# Designing a nanobody against an Ltp-like lipoprotein domain

The starting design is a nanobody (VHH) of 122 residues that finds no reliable position on its target, a putative host cell surface-exposed lipoprotein with an Ltp-like helix-turn-helix region.

Starting nanobody: QVQLVESGGGLVQAGGSLRLSCAASGFTFSTYTMAWFRRAPGKEREFVAAIDRPRGILFYTDSVKGRFTISRDHAKNTVSLQMNSLRPEDTAVYYCAAFRNSQFNEILAHYWGQGTRVTVSA

Target, possibly one domain of the full protein: MQPGSTVSQRNAVRSAEQYLDYSAFSRQGLIEQLEYEGFSTADATFAVDTITVDWNAQAAKAAKAYLDYSAFSRSGLIEQLEYEGYTPAQAAYGAAAAGL

Folding the sequences together gives this model.
């Protein structure tokens, strides 16, 4: 439990952790998923920035999942990952981790 | 109010074709990845095909590659699934779904349709 956190903030943290158990997310993508569930932007941002996430590992997981369903050039995969909200560095890392 | 309404299901002989359509309303269609899932009797819902939001990259599960074609009409806010060379194992309820990302885990879909039944007889 984070000191000084509200019930809503604590629930957002729990929800973020549960979503990461299901799938890969970029930082922005996870915030947006929490907002869709009904959390305020402030609480969603707090939750995502409070938990410890290896965003490079998330990009790698996403890149590998994309290649399971479609062929990509390296530049195409990087563009897709950036569109999903990964930073340019995270997208490059993810493409490299997936063999591109 | 968001709505996804599937149509085009029916009974067809193995080897035949069907075209499913999904009409979308109540959200900005162009900012979502649109997907088809299916649920066969007694099985969990599985991913079939998707067309992504920024470039129209096509995604297919292995069992339908070369037989199914997903397409999108921005003017009509529809996504379609052309299903050729149908097999009895394609028998399922087919669902339209809208995603903000392309991870295709059903729990991540923002919107679902009610489904349209496809039955493929031997």
């Amino acid at each position: 439990m984070q000191p000084g956190s509200t019930v809503s903030q604590r629930n957002a943290v729990r929800s973020a952790e549960q979503y990461l158990d299901y799938s890969a997310f970029s930082r922005q993508g996870l915030i947006e998923q929490l907002e869709y569930e009904g959390f305020s932007t402030a609480d969603a941002t707090f939750a995502v920035d409070t938990i410890t996430v290896d965003w490079n590992a998330q990009a790698a997981k996403a890149a590998k999942a994309y290649l399971d369903y479609s062929a990509f050039s390296r530049s195409g995969l990087i563009e897709q990952l950036e569109y999903e909200g990964y930073t340019p560095a995270q997208a490059a890392y993810g493409a490299a981790a997936a063999g591109l | 109010q968001v709505q996804l309404v599937e149509s085009g299901g029916g009974l067809v002989q193995a080897g035949g074709s069907l075209r499913l359509s999904c009409a979308a309303s109540g959200f900005t269609f162009s900012t979502y990845t649109m997907a088809w899932f299916r649920r066969a009797p007694g099985k969990e819902r599985e991913f079939v095909a998707a067309i992504d939001r920024p470039r129209g990259i096509l995604f297919y599960t292995d069992s339908v590659k070369g037989r199914f074609t997903i397409s999108r009409d921005h003017a009509k806010n529809t996504v379609s699934l052309q299903m050729n060379s149908l097999r009895p194992e394609d028998t399922a309820v087919y669902y339209c779904a809208a995603f903000r990302n392309s991870q295709f885990n059903e729990i991540l879909a923002h919107y679902w349709g009610q489904g349209t039944r496809v039955t493929v007889s031997a």

All structures and binding effects here are computed rather than measured, so they may be mistaken. Numbering runs sequentially along each chain and follows no antibody scheme. Each round edits the baseline, meaning the best design so far.

## Round 1

Problem: What does I107R, in the binder's CDR3 loop, do to the starting design?

Solution: It scores level with the baseline and is dropped. Neither the hydrophobic isoleucine nor the charged arginine yields a dependable pose, so there are no contacts to interpret.

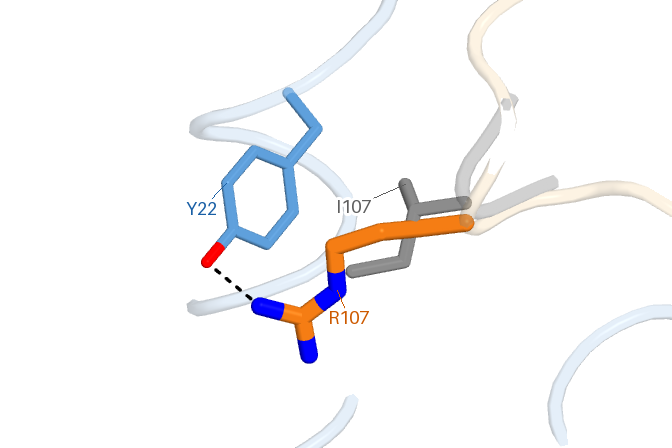
I107R near target Y22, with the old side chain in gray, the new one in orange and the target in blue. Dashes in these pictures mark polar contacts in a single prediction; a bond that most other predictions lack is treated as absent in the text.

## Round 2

Problem: How does H110R, further along CDR3, fare?

Solution: The modelled interface improves, and H110R enters the baseline. The nanobody now takes a defined position, with R110 lying against target Y36. Arginine's long reach and flat, positive tip may suit that aromatic ring.

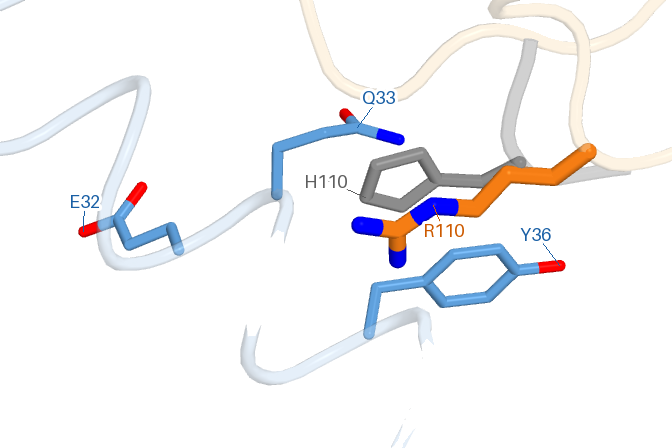
H110R with target E32, Q33 and Y36.

## Round 3

Problem: What follows from F59G in CDR2?

Solution: The variant scores below the baseline. Binder F59 nestles among target Y66, Y69, S70 and F72, whereas with glycine the pose becomes uncertain. Removing the ring probably empties this aromatic patch and may loosen the backbone.

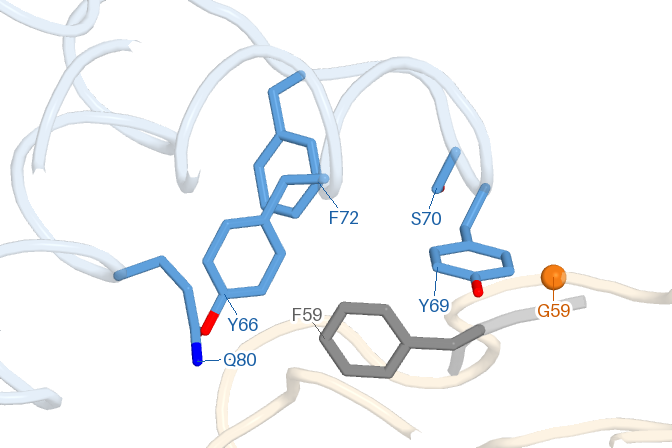
F59G with target Y66, Y69, S70 and F72.

## Round 4

Problem: What is the effect of N101D+L108Y, both in CDR3?

Solution: The pair is expected to reduce affinity greatly. Binder N101 grazes target F25 and E84, and L108 rests on target Y19 and F25; after the edits, no convincing pose remains. Aspartate might repel E84, or tyrosine might crowd the leucine's site, but their effects cannot be separated.

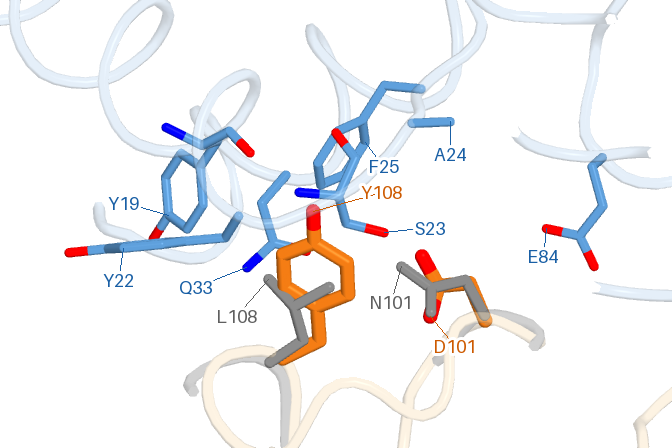
N101D+L108Y laid onto the earlier design's pose, with target Y19, F25, Q33 and E84.

## Round 5

Problem: F104Y adds a hydroxyl to a CDR3 ring. What happens?

Solution: The modelled interface deteriorates. Binder F104 leans on target Y69, while the tyrosine variant cannot be placed reliably. The site may prefer a wholly nonpolar ring, since burying a hydroxyl without a partner is costly.

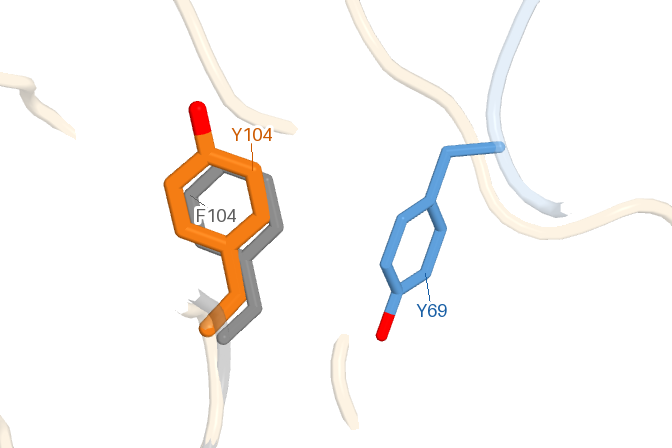
F104Y with target Y69.

## Round 6

Problem: How does the design respond to P54N in CDR2?

Solution: It scores far above the baseline, so P54N is carried forward with H110R. Like the proline, binder N54 sits against target Y83, but it also hydrogen-bonds to target E79 and Q80. Proline's side chain cannot form such bonds, and they plausibly outweigh the loss of the hydrogen bond from binder R53 to Y83.

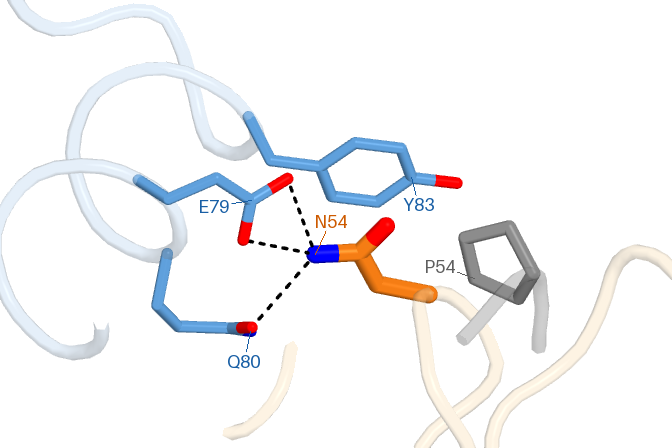
P54N with target E79, Q80 and Y83.

## Round 7

Problem: D52L swaps an acid for a hydrophobic residue in CDR2. What results?

Solution: The modelled interface deteriorates sharply. Binder D52 hydrogen-bonds to target Q80, although it lies near the like charge of target E84. Leucine merely rests against Q80. Binder S102 gains a hydrogen bond to E84, but others disappear: binder N54 to target E79, binder R55 to the target G76 backbone, and the backbone link between binder Y60 and target Y69. The aspartate seems to organize a network worth more than relief from repulsion.

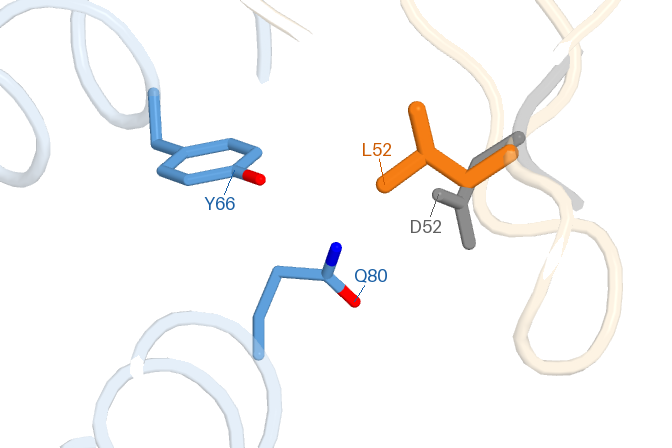
D52L with target Y66 and Q80.

## Round 8

Problem: What does F104Q, placing an amide in CDR3, do?

Solution: It scores far below the baseline. Here binder F104 only brushes target Y69, and glutamine makes fuller contact. Binder R53 gains a hydrogen bond to target Y83, R100 a salt bridge to target E32, and N101 contact with target F25, while S102 leaves target Y66. These mostly added contacts do not explain the drop.

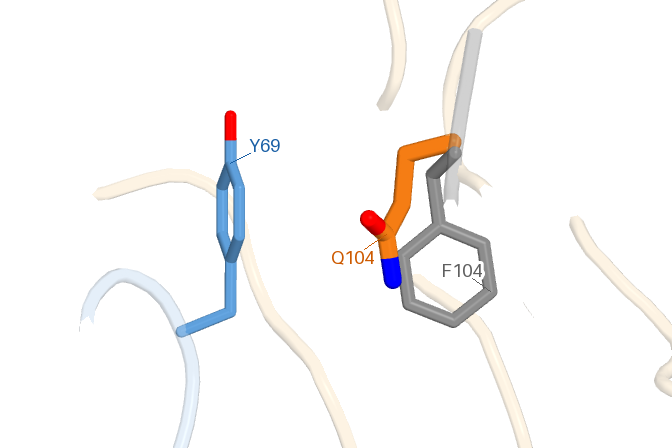
F104Q with target Y69.

## Round 9

Problem: How does F59Y in CDR2 compare with the baseline?

Solution: Predicted affinity is essentially unchanged, and F59 stays. Tyrosine meets the same target residues, Y66, Y69, S70 and F72, suggesting that the ring does the work and the hydroxyl is simply tolerated.

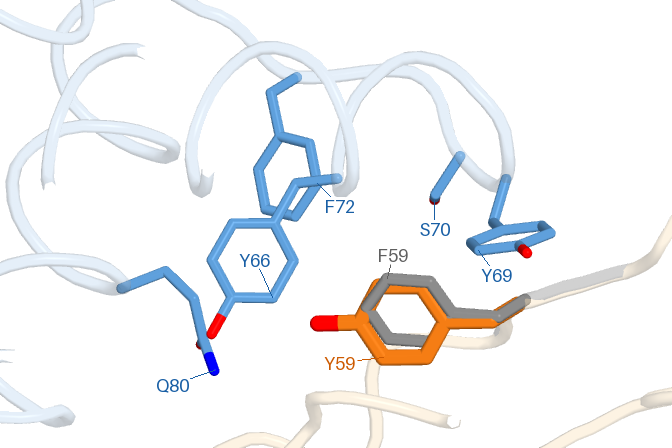
F59Y with target Y66, Y69, S70 and F72.

## Round 10

Problem: And what of F59L at the same position?

Solution: This edit is expected to reduce affinity substantially. Where phenylalanine fits among target Y66, Y69, S70 and F72, leucine leaves the nanobody without a settled pose. Hydrophobicity alone appears insufficient; the patch probably needs a broad, flat ring.

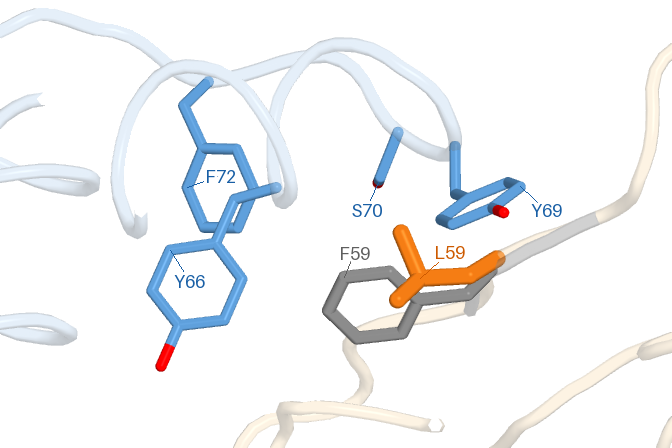
F59L laid onto the earlier design's pose, with target Y66, Y69, S70 and F72.

## Round 11

Problem: D52T puts a small, neutral, polar residue in CDR2. How does it fare?

Solution: The variant scores far below the baseline. Binder D52 hydrogen-bonds to target Q80, but threonine gives no trustworthy pose. As leucine also does poorly, the site may depend on aspartate's particular shape and hydrogen-bond acceptors.

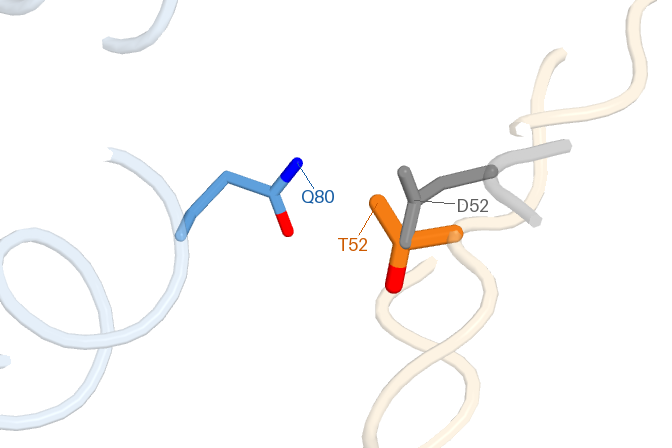
D52T with target Q80.

## Round 12

Problem: What comes of F59Y+N105E, spanning CDR2 and CDR3?

Solution: The modelled interface deteriorates severely. Binder Y59 keeps the phenylalanine's contacts. Binder N105, however, hydrogen-bonds to the backbone of target Y22, whereas glutamate only skims target Y22 and S23. Because F59Y alone is neutral, N105E is the likely cause, perhaps because glutamate is longer, charged and lacks asparagine's donor group.

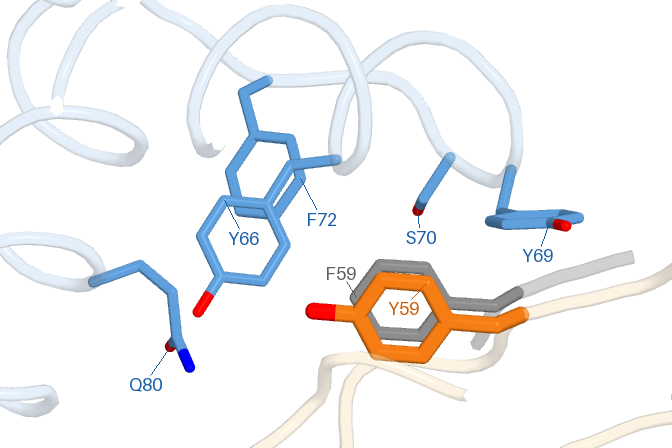
F59Y with target Y66, Y69, S70, F72 and Q80.

## Round 13

Problem: Where does Q103M+I107L, in CDR3, leave the design?

Solution: The pair is expected to enhance affinity, and both edits join the baseline. Binder position 103 trades a hydrogen bond to target S23 for a light touch on target Y66, while L107 lies on target Y22 as isoleucine does. Elsewhere, binder R53 regains its hydrogen bond to target Y83, and binder N101 meets target F25 and hydrogen-bonds to target Q33, though binder S102 leaves Y66. The benefit may come from the loops resettling, and neither edit can be credited alone.

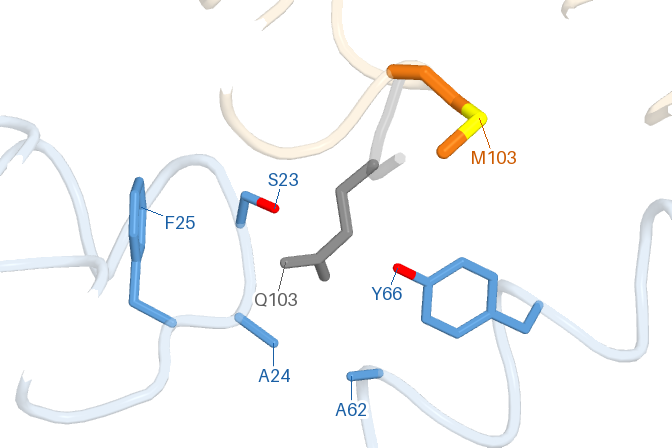
Q103M with target S23, F25 and Y66.

## Round 14

Problem: What happens with R110T in CDR3?

Solution: It scores below the baseline. Arginine reaches target Y36, whereas threonine makes no lasting contact with the target. Binder R100 takes up contact with Y36, apparently without fully compensating. Both threonine and the original histidine are shorter than arginine, so reach may matter.

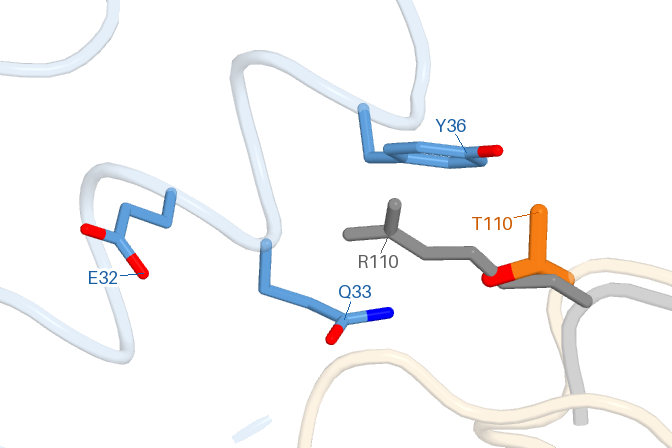
R110T with target E32, Q33 and Y36.

## Round 15

Problem: How does D52A+N105P, in CDR2 and CDR3, turn out?

Solution: The modelled interface deteriorates drastically, and the pose becomes unreliable. Alanine cannot reproduce binder D52's hydrogen bond to target Q80, and proline has no donor to replace binder N105's bond to the target Y22 backbone. Either loss, or both, could be responsible.

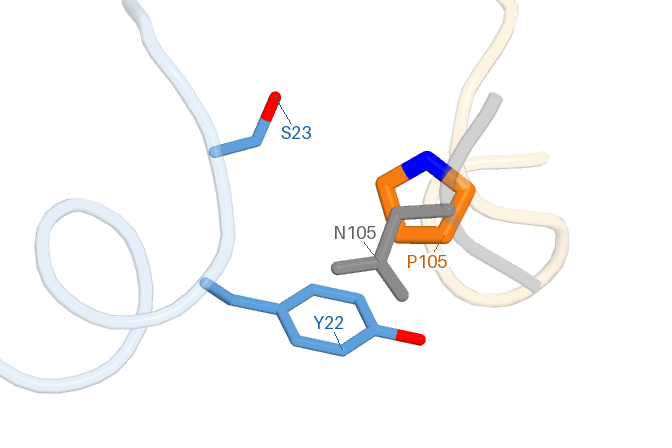
N105P with target Y22 and S23.

## Round 16

Problem: What does the branched side chain of F104V do in CDR3?

Solution: It is expected to reduce affinity greatly. In this baseline, binder F104 fits against target A65, Y66 and Y69. With valine no clear pose emerges, possibly because it is too short to span that helical surface.

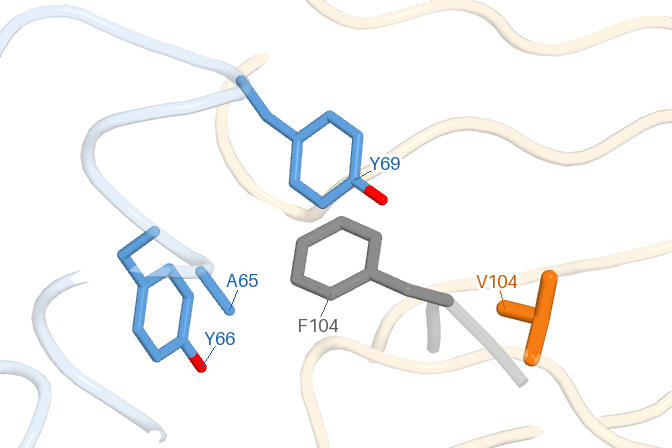
F104V with target A65, Y66 and Y69.

## Round 17

Problem: What is the outcome of F104L at the same site?

Solution: The variant scores far below the baseline. Leucine holds none of the ring's contacts with target A65, Y66 and Y69. Binder N54 and R55 also lose their hydrogen bonds to target Q80 and the G76 backbone, respectively, and binder N101 parts from target F25. Taken with tyrosine, glutamine and valine, this suggests a need for a side chain both aromatic and nonpolar.

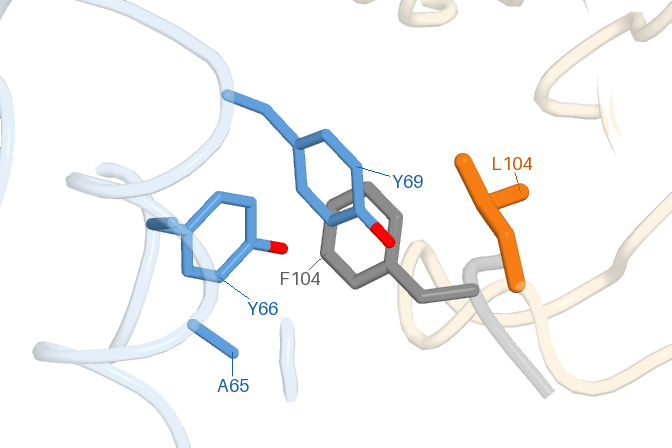
F104L with target A65, Y66 and Y69.

## The final design

The best design is P54N+Q103M+I107L+H110R, reached in round 13. It scores far above the start, and its interface is predicted with moderate confidence.

Final sequence: QVQLVESGGGLVQAGGSLRLSCAASGFTFSTYTMAWFRRAPGKEREFVAAIDRNRGILFYTDSVKGRFTISRDHAKNTVSLQMNSLRPEDTAVYYCAAFRNSMFNELLARYWGQGTRVTVSA

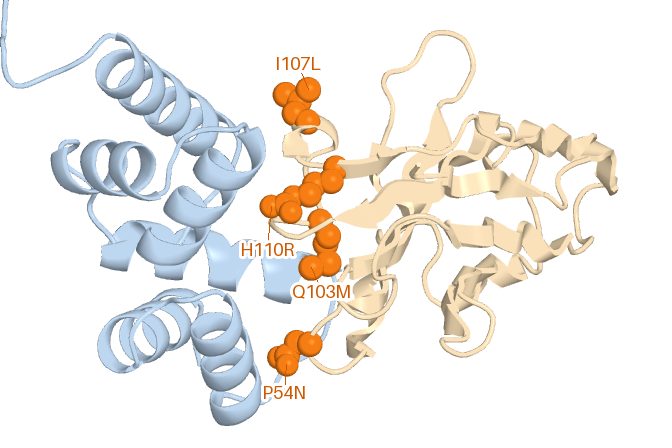
The final complex, with the target in pale blue, the binder in pale orange and side chains that differ from the start as orange spheres.

## What this target wants from a binder

The predictions favor a binder that covers the target's exposed aromatic rings and places hydrogen bonds around them. Binder position 59 prefers phenylalanine or tyrosine against target Y66, Y69, S70 and F72. Position 104, beside target A65, Y66 and Y69, is stricter, with phenylalanine ahead of every alternative tried.

In CDR2, the favored polar residues are D52, bonding to target Q80, and N54, bonding to target E79 and Q80. In the model, binder R53 supports them at target Y83 and R55 forms a salt bridge with E79, though neither is tested by an edit.

In CDR3, the predictions favor asparagine at 105 for the target Y22 backbone, a long arginine at 110 for target Y36, and M103 with L107 as a pair. Binder N101 and L108 cover target F25, with L108 also on target Y19.

The predictions argue against removing the ring at 59, altering it at 104, putting glutamate at 105 or combining N101D with L108Y. They also disfavor replacing D52, even where a nearby target acid makes its charge look out of place.